The target was a DUF3019 domain-containing protein from the bacterium Thalassotalea euphylliae. The binding site lay across its strands and adjoining loops, where exposed hydrophobic side chains sat among polar and positively charged ones. Nothing was assayed: all structures and effects on binding described here are model predictions.

Target sequence: MLSLPTSAATWQVQPKVCITRDANQTCRLELTILFPPSTSGEFCLYLHQVNQPAQQVKCWLRLPEQETLPISYQASSQLLLKNELAQVVQRAELEVKTLTTRRKRVRAPWSFF

Starting design, a helical minibinder of 85 residues: SSVLSMISIIQQIQEILEDLEENSEDPEEDIEILEEIMEILIDYYQQFQRENGNGEESEEVEEEYRRLLRYFMRRYRRYYRRLRG

Here is the predicted structure of the unmutated complex.
């Protein structure tokens, strides 16, 4: 039985859900990221949307405690924090919820009286 | 945390409701959107309650949720009355 240490710090990313009125509407959110302390070195943040290459969003020579940045995406995506060796050290899922379900209301059959 | 997540959802819904009020084109489509918004709001709020209980941060969310719900219900009733004449 192997138990991994759970003391590894994990970043916090909010928001992770974007609600849109239409399918294909672009989510434009201002992300707040809280980075765990003690991480040295250069890091870059990537946005990876399904079926697209990862896009570099921002790089830091030294991670701040907190970062606020605008982000745009159209479909459920991943945020990836990579170190200088291109290793993913933090990961977050971004979800899109779309309101455009058009359901025709089923009218009651009044004639059945 | 789930508090920050719920506040974000409330803010996003508030923006959608404001946009809908300013840019309404079709009342029947508007009411369908409002009904969908209500389902989403209730689902996330129920999940939030399961995870958080009655902590101090929960009180802030409860206040914002109830404010949004009252605004939503007034808006929903207005549209529904128009449809029924």
């Amino acid at each position: 039985m192997l138990s991994l240490p759970t003391s590894a710090a994990t970043w916090q990313v909010q928001p992770k859900v974007c609600i849109t009125r239409d399918a294909n509407q672009t989510c434009r959110l201002e992300l707040t990221i809280l980075f765990p302390p003690s991480t040295s070195g250069e890091f870059c943040l990537y946005l990876h949307q399904v079926n697209q290459p990862a896009q570099q969003v921002k790089c830091w020579l030294r991670l701040p405690e907190q970062e606020t940045l605008p982000i745009s995406y159209q479909a459920s995506s991943q945020l990836l924090l990579k170190n200088e060796l291109a290793q993913v050290v933090q990961r977050a899922e971004l979800e899109v919820k779309t309101l455009t379900t058009r359901r025709k209301r089923v009218r009651a059959p009044w004639s059945f009286f | 945390s789930s508090v920050l997540s719920m506040i974000s959802i409330i803010q996003q819904i508030q923006e959608i409701l404001e946009d809908l009020e300013e840019n309404s084109e079709d009342p029947e489509e508007d009411i369908e959107i409002l009904e969908e918004i209500m389902e989403i709001l209730i689902d996330y709020y129920q999940q939030f309650q399961r995870e958080n209980g009655n902590g101090e941060e929960s009180e802030e969310v409860e206040e914002e949720y109830r404010r949004l719900l009252r605004y939503f219900m007034r808006r929903y009733r207005r549209y529904y009355r128009r449809l029924r004449g």

From the binder's first helix, Leu4 lay against target Gln14, and Gln12 hydrogen-bonded to the backbone of target Val17 and Ile19. Binder Ile13 and Ile16 covered Ile19, with Ile16 also reaching target Arg21 and Leu99, while binder Asp19 formed a salt bridge with Arg21. From the second helix, Glu36 and Ile37 met target Leu99, Glu36 hydrogen-bonded to target Thr101, and Tyr44 rested on target Val17 and Lys97. This was the first working design. Every edit was made to the binder, and each candidate was compared with the working design of the time.

The first candidate changed glutamate 36, isoleucine 37 and tyrosine 80 all to arginine, for a large predicted loss. It had no reliable placement on the target. Tyr80, in the third helix, had made no lasting contact, but the other two had lain against target Leu99. Positive charges probably suited neither that leucine nor the basic stretch following it.

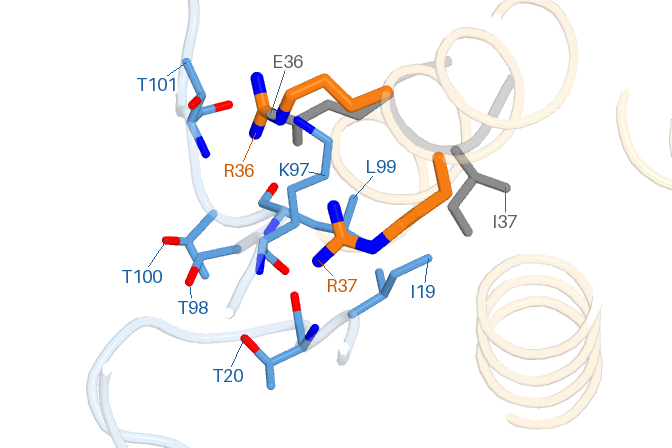
Glutamate 36 and isoleucine 37 to arginine, overlaid on the earlier pose near target Leu99 and Thr101, with old side chains gray, new ones orange and target residues blue. Here and below, any dashes link polar atoms that lie close in one sampled model; a bond that most other predictions lack is treated as absent in the text.

Changing tyrosine 44 to phenylalanine and tyrosine 80 to proline was computed to be roughly neutral, and the working design stayed. Phe44 kept target Lys97 but no longer packed against Val17, and binder Ile16 lost target Leu99. Position 80 remained out of contact. The hydroxyl of Tyr44 thus seemed dispensable.

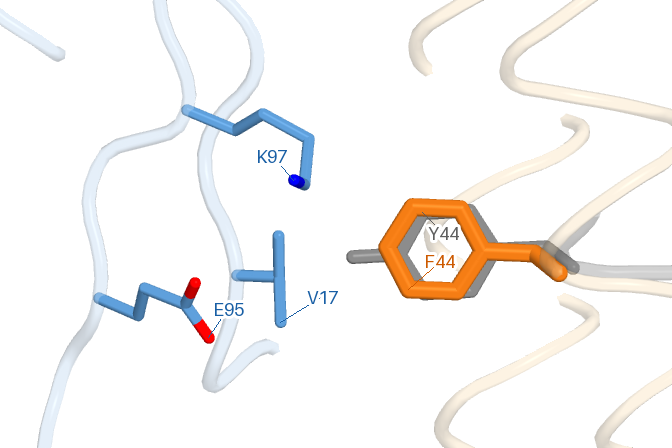
Tyrosine 44 to phenylalanine, beside target Val17, Glu95 and Lys97.

With isoleucine 16 to aspartate and leucine 20 to glutamate, the predicted effect was strongly negative. No dependable binding position emerged. Ile16 had spanned target Ile19, Arg21 and Leu99, while Leu20 had only grazed Arg21. Acids can pair with arginine, but stripping water from a carboxylate next to hydrophobic residues is costly, which may have outweighed any attraction.

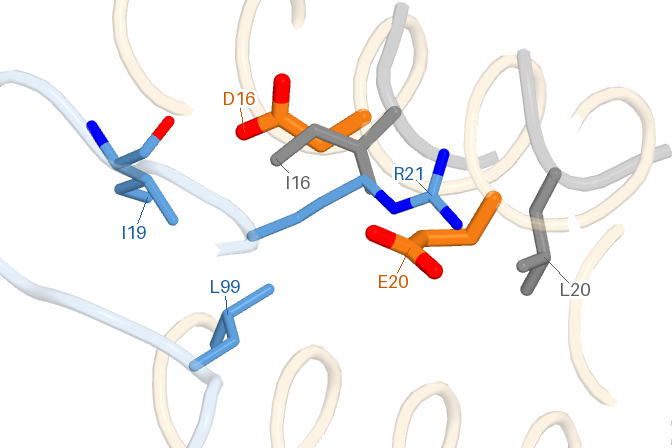
Isoleucine 16 to aspartate and leucine 20 to glutamate, overlaid on the earlier pose near target Ile19, Arg21 and Leu99.

Isoleucine 33 to valine, isoleucine 37 to leucine and isoleucine 40 to leucine were together computed to be highly unfavorable. The binder's position became uncertain. Ile37 had sat against target Leu99, with the other two at that residue's margins. All three replacements were hydrophobic, so side-chain shape may have mattered, either at the interface or between the binder's helices.

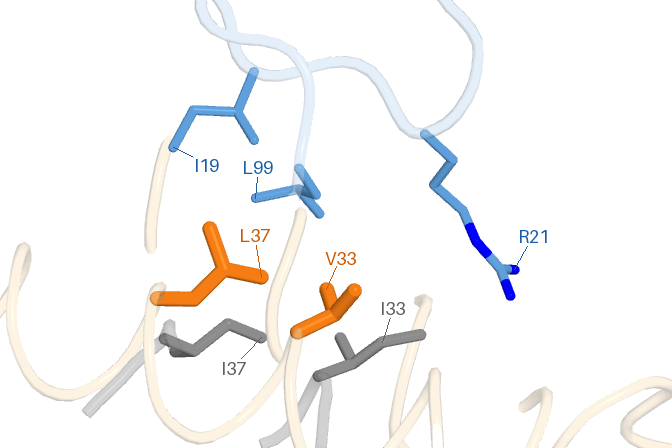
Isoleucine 33 to valine and isoleucine 37 to leucine, with target Ile19, Arg21 and Leu99.

Glutamate 29 to tyrosine, paired with isoleucine 33 to valine, gave a predicted gain. Glu29, early in the second helix, had held no stable contact. Tyr29 hydrogen-bonded to target Arg21 and lay against Thr101, Arg102 and Arg103, plausibly because a tyrosine offers both a hydroxyl and a flat surface for long side chains to rest on. Val33 settled against Thr101, and binder Ile40 gained target Lys97, although Ile16 lost Leu99. The two edits could not be credited separately, and both entered the working design.

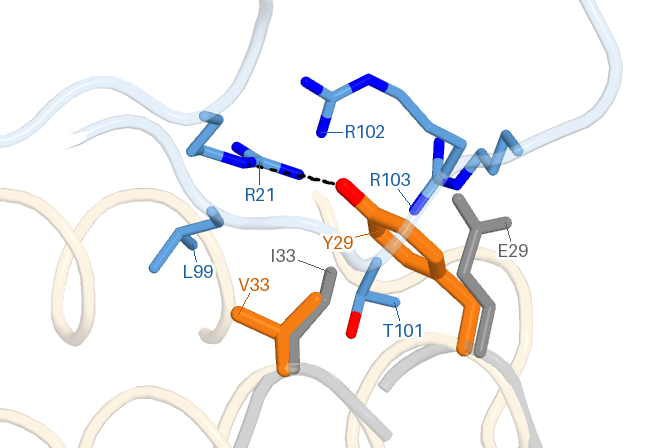
Glutamate 29 to tyrosine and isoleucine 33 to valine near target Arg21, Thr101, Arg102 and Arg103, with the old binder overlaid on the new pose.

The candidate with leucine 4 to histidine and glutamate 25 to phenylalanine was predicted to bind more weakly. His4 still met target Gln14. However, Glu25, in a binder loop, had formed a salt bridge with target Arg103 in the working design, and Phe25 merely brushed that residue. Binder Tyr29 also lost its hydrogen bond to Arg21, so weaker polar pairing was a likely cause.

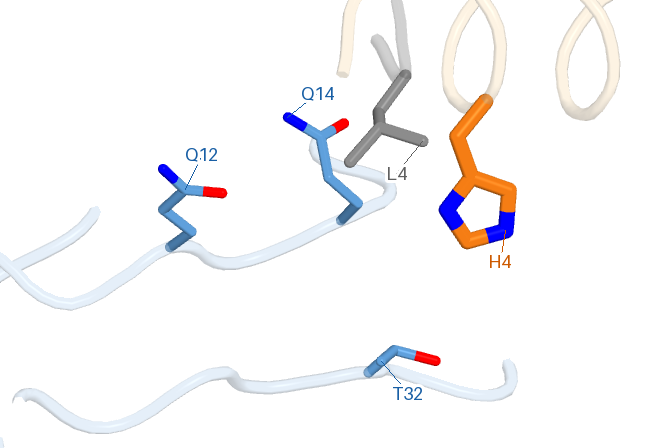
Leucine 4 to histidine, beside target Gln12, Gln14 and Thr32.

After serine 1 to asparagine, aspartate 19 to asparagine and tyrosine 44 to phenylalanine, the modelled interface deteriorated. Asn1 added a backbone hydrogen bond with target Gln14, and Phe44 packed against Val17 and Lys97, which Tyr44 now only skimmed. But the salt bridge from binder position 19 to target Arg21 became a plain hydrogen bond. Since Phe44 had seemed harmless earlier, the missing charge was the leading suspect.

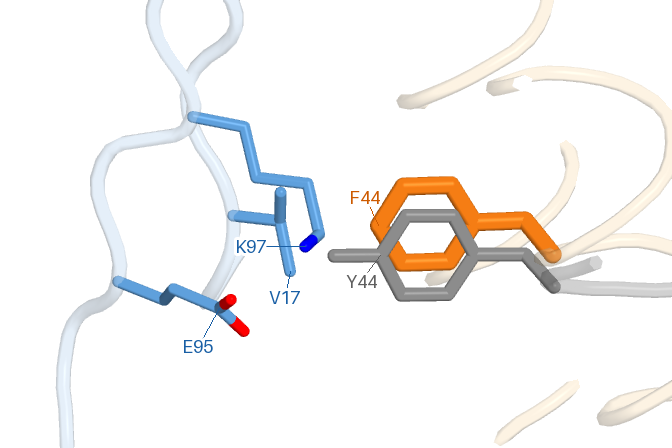
Tyrosine 44 to phenylalanine, with target Val17, Glu95 and Lys97.

Leucine 4 to histidine combined with glutamine 12 to methionine brought a large predicted loss. His4 scarcely reached target Gln14. Met12 lay against target Val17 and Cys18, but could not reproduce the glutamine's hydrogen bonds to the backbone of Val17 and Ile19. An exposed strand edge offers polar groups that an amide can satisfy, and those bonds had probably helped hold the helix in register.

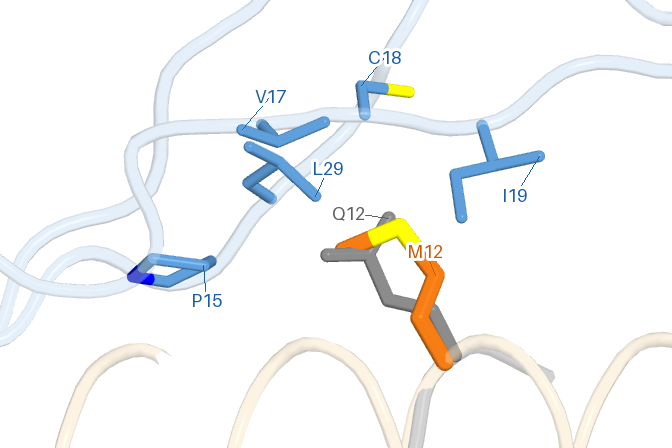
Glutamine 12 to methionine, beside target Val17, Cys18 and Ile19.

For serine 8 to tryptophan with isoleucine 13 to tyrosine, the predicted effect was sharply negative. The model could not place this binder with confidence. Ser8 had fitted against target Pro15, and Ile13 against Ile19. Large rings may simply have lacked room where the first helix ran close to the target.

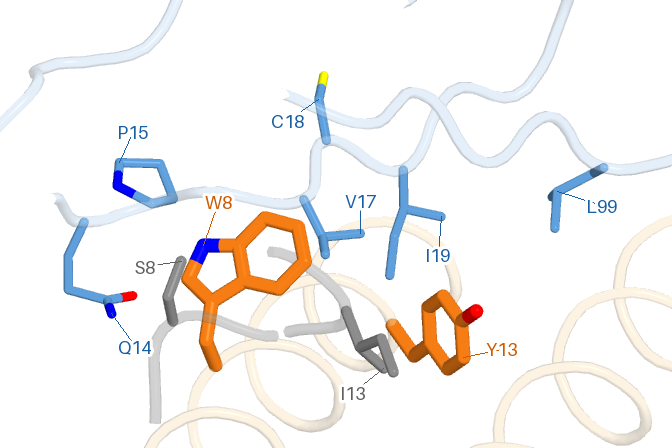
Serine 8 to tryptophan and isoleucine 13 to tyrosine, overlaid on the earlier pose near target Pro15 and Ile19.

Leucine 4 to threonine, isoleucine 9 to glutamine and tyrosine 29 to histidine were computed to be very unfavorable. Again there was no trustworthy pose. Leu4 had covered target Gln14, Ile9 had grazed Ile19, and Tyr29 had linked Arg21 with the loop around Arg102. The edits reduced hydrophobic surface at both ends of the interface, and their shares of the loss were unclear.

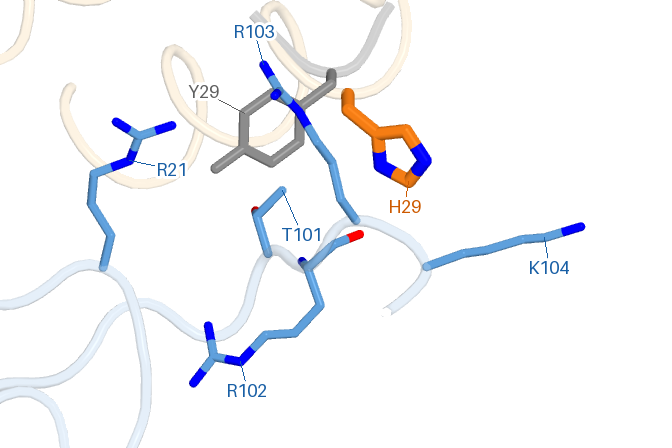
Tyrosine 29 to histidine, overlaid on the earlier pose near target Arg21, Thr101, Arg102 and Arg103.

With leucine 4 to histidine, aspartate 30 to serine and isoleucine 37 to tyrosine, the design was predicted to bind much more weakly. His4 hydrogen-bonded to target Gln14, position 30 stayed out of contact, and Tyr37 reached Ile19 as well as Leu99. The binder shifted, bringing its Ile9 onto target Val17 and Ile19 and pairing its Glu32 with Arg103, but Tyr29 lost its packing along Thr101 to Arg103. The bulkier residue at 37 may have forced that poor exchange.

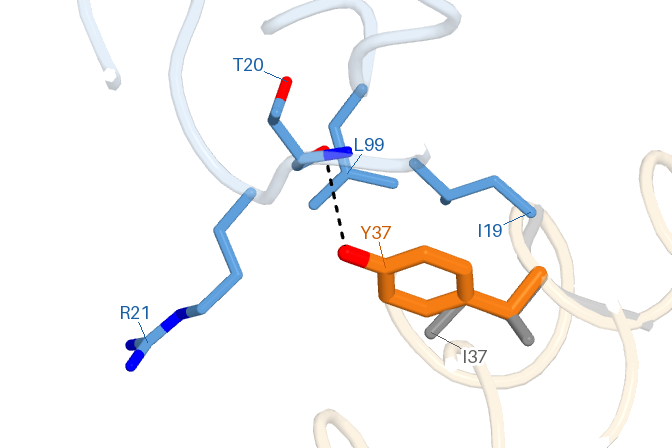
Isoleucine 37 to tyrosine near target Ile19 and Leu99, with the old binder overlaid on the new pose.

Tyrosine 29 to arginine and glutamate 36 to aspartate produced a predicted loss. Arg29 found no lasting partner among the target's arginines. Glu36 had been hydrogen-bonding to both the backbone and side chains of target Thr100 and Thr101; of these bonds, the shorter Asp36 kept only the link to the Thr100 backbone. The binder moved, its Ile16 regaining Leu99 and its Val33 leaving Thr101. Reach appeared to matter as well as charge.

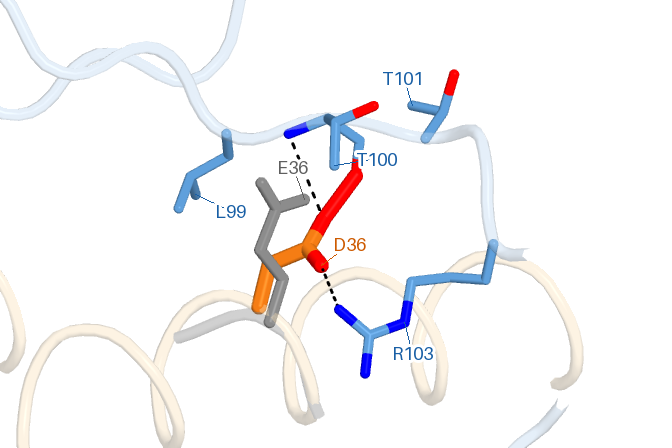
Glutamate 36 to aspartate near target Leu99, Thr100 and Thr101, with the old binder overlaid on the new pose.

Following serine 8 to leucine and glutamate 32 to tyrosine, the modelled interface deteriorated greatly. Leu8 still met target Pro15, and Tyr32 lay against Thr100, where Glu32 had only brushed Thr101. In the shifted pose, binder Ser5 hydrogen-bonded to Gln14, but Tyr29 left Arg102 and Arg103, and Val33 left Thr101. Added bulk at either position may have displaced the binder.

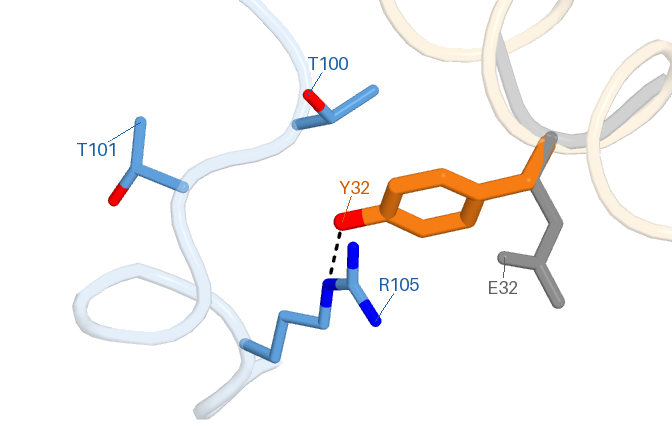
Glutamate 32 to tyrosine near target Thr100, Thr101 and Arg105, with the old binder overlaid on the new pose.

The predicted effect of glutamate 25 to tyrosine, tyrosine 29 to aspartate and glutamate 36 to glutamine was negative. Positions 25 and 29 both lost their hold on the target. Gln36, despite matching glutamate in length, kept its packing but hydrogen-bonded only to the Thr100 backbone. The binder shifted and its Val33 left Thr101. New contacts, from binder Ile9 to target Val17 and Ile19 and from binder Glu35 to target Arg107, apparently did not compensate.

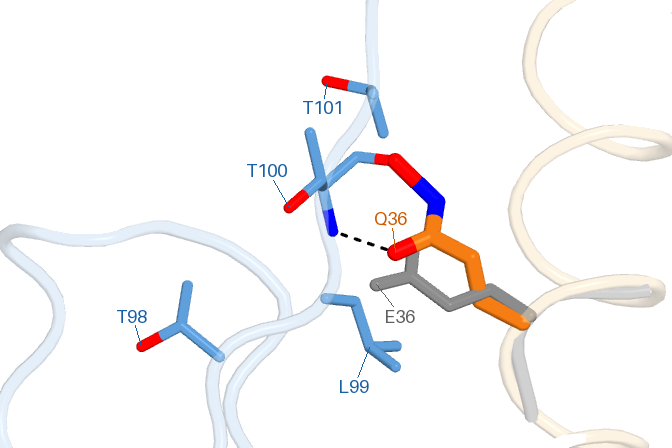
Glutamate 36 to glutamine near target Leu99, Thr100 and Thr101, with the old binder overlaid on the new pose.

Returning tyrosine 29 to glutamate, along with tyrosine 44 to phenylalanine, was computed to be unfavorable. Glu29 again had no stable partner, while Phe44 met target Val17 and Lys97. As the binder moved, its Ile40 gained Leu99 and its Glu36 lost a hydrogen bond to Thr101. Given the earlier neutral result with Phe44, this pointed to Tyr29 as valuable, and suggested that opposite charge alone could not secure the basic loop.

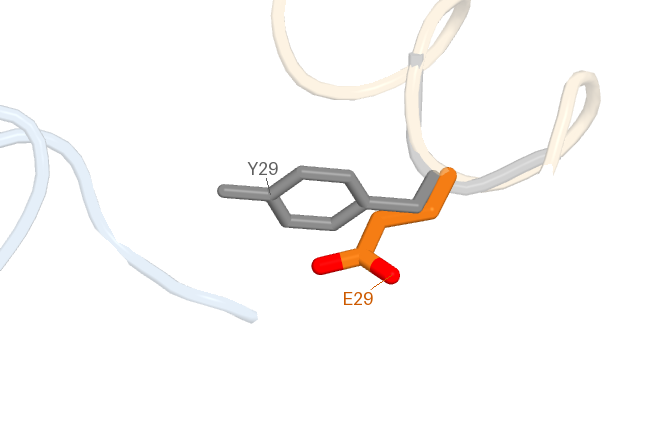
Tyrosine 29 to glutamate, with the old binder overlaid on the new pose and no target residue near enough to draw.

With serine 5 to glycine, glutamate 32 to aspartate and tyrosine 76 to arginine, the modelled interface improved. Position 5 still only grazed target Gln14, position 32 still only grazed Thr101, and position 76, in the third helix, stayed out of contact. The contacts did not explain the gain. All three edits passed into the working design.

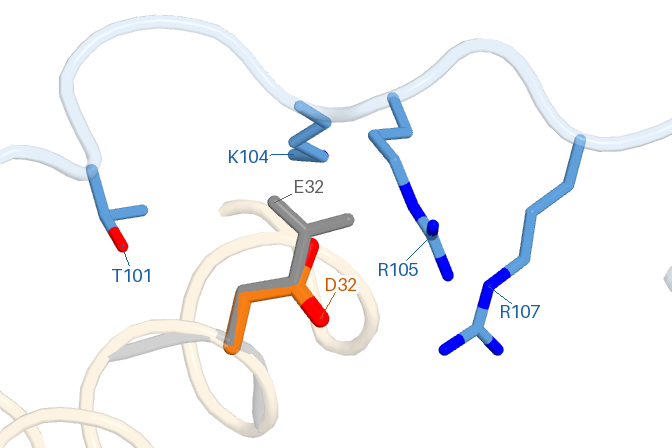
Glutamate 32 to aspartate near target Thr101, Lys104 and Arg105, with the old binder overlaid on the new pose.

Aspartate 32 to leucine and glutamate 36 to histidine led to a large predicted loss. The binder shifted, leaving Leu32 just brushing target Arg105. His36 kept Leu99 but none of the hydrogen bonds to Thr100 and Thr101. Losing those bonds, and removing acids from beside a basic loop, probably both contributed.

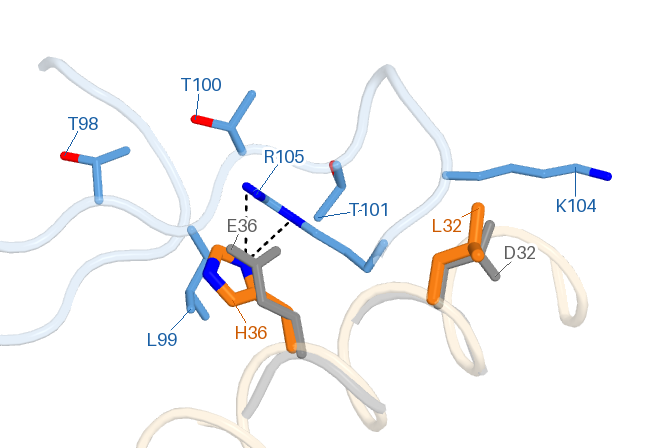
Aspartate 32 to leucine and glutamate 36 to histidine near target Leu99, Thr100, Thr101 and Arg105, with the old binder overlaid on the new pose.

The best design overall carried serine 5 to glycine, glutamate 29 to tyrosine, glutamate 32 to aspartate, isoleucine 33 to valine and tyrosine 76 to arginine. Its interface was confidently modelled, and it was predicted to bind far more tightly than the start.

Final sequence: SSVLGMISIIQQIQEILEDLEENSEDPEYDIDVLEEIMEILIDYYQQFQRENGNGEESEEVEEEYRRLLRYFMRRRRRYYRRLRG

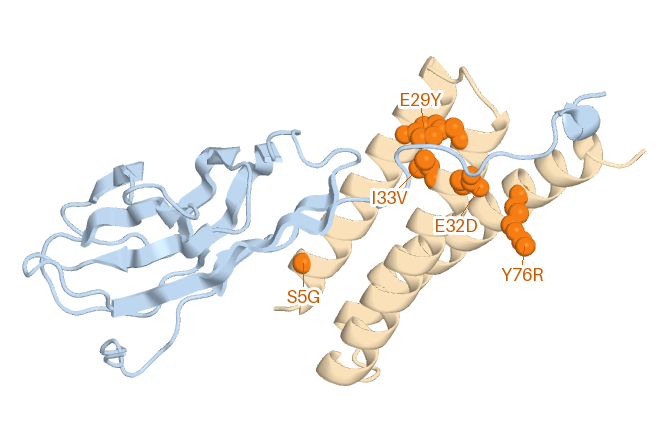
The whole final complex, with the target pale blue, the binder pale orange and side chains that differ from the start as orange spheres.

For this target, the predictions favored a hydrophobic center with well-placed polar anchors around it. Binder Ile13, Ile16 and Ile37 covered target Ile19 and Leu99, flanked by Leu4 on Gln14, a small Ser8 on Pro15, Ile40 on Lys97, and an aromatic residue at 44 near Val17. The anchors were the amide of binder Gln12 on the strand backbone, the charge of Asp19 on target Arg21, and a full-length glutamate at 36 on Thr100 and Thr101. Binder Tyr29 joined Arg21 to the basic loop, with Val33 alongside on Thr101.

The predictions argued against charge or reshaping in the hydrophobic center, extra bulk at binder positions 8, 13, 32 and 37, and replacing Gln12, Tyr29 or the acids at 19, 25 and 36. Because every candidate combined edits, these preferences remained inferences, best supported at positions 29, 36 and 37, where several different replacements all accompanied predicted losses.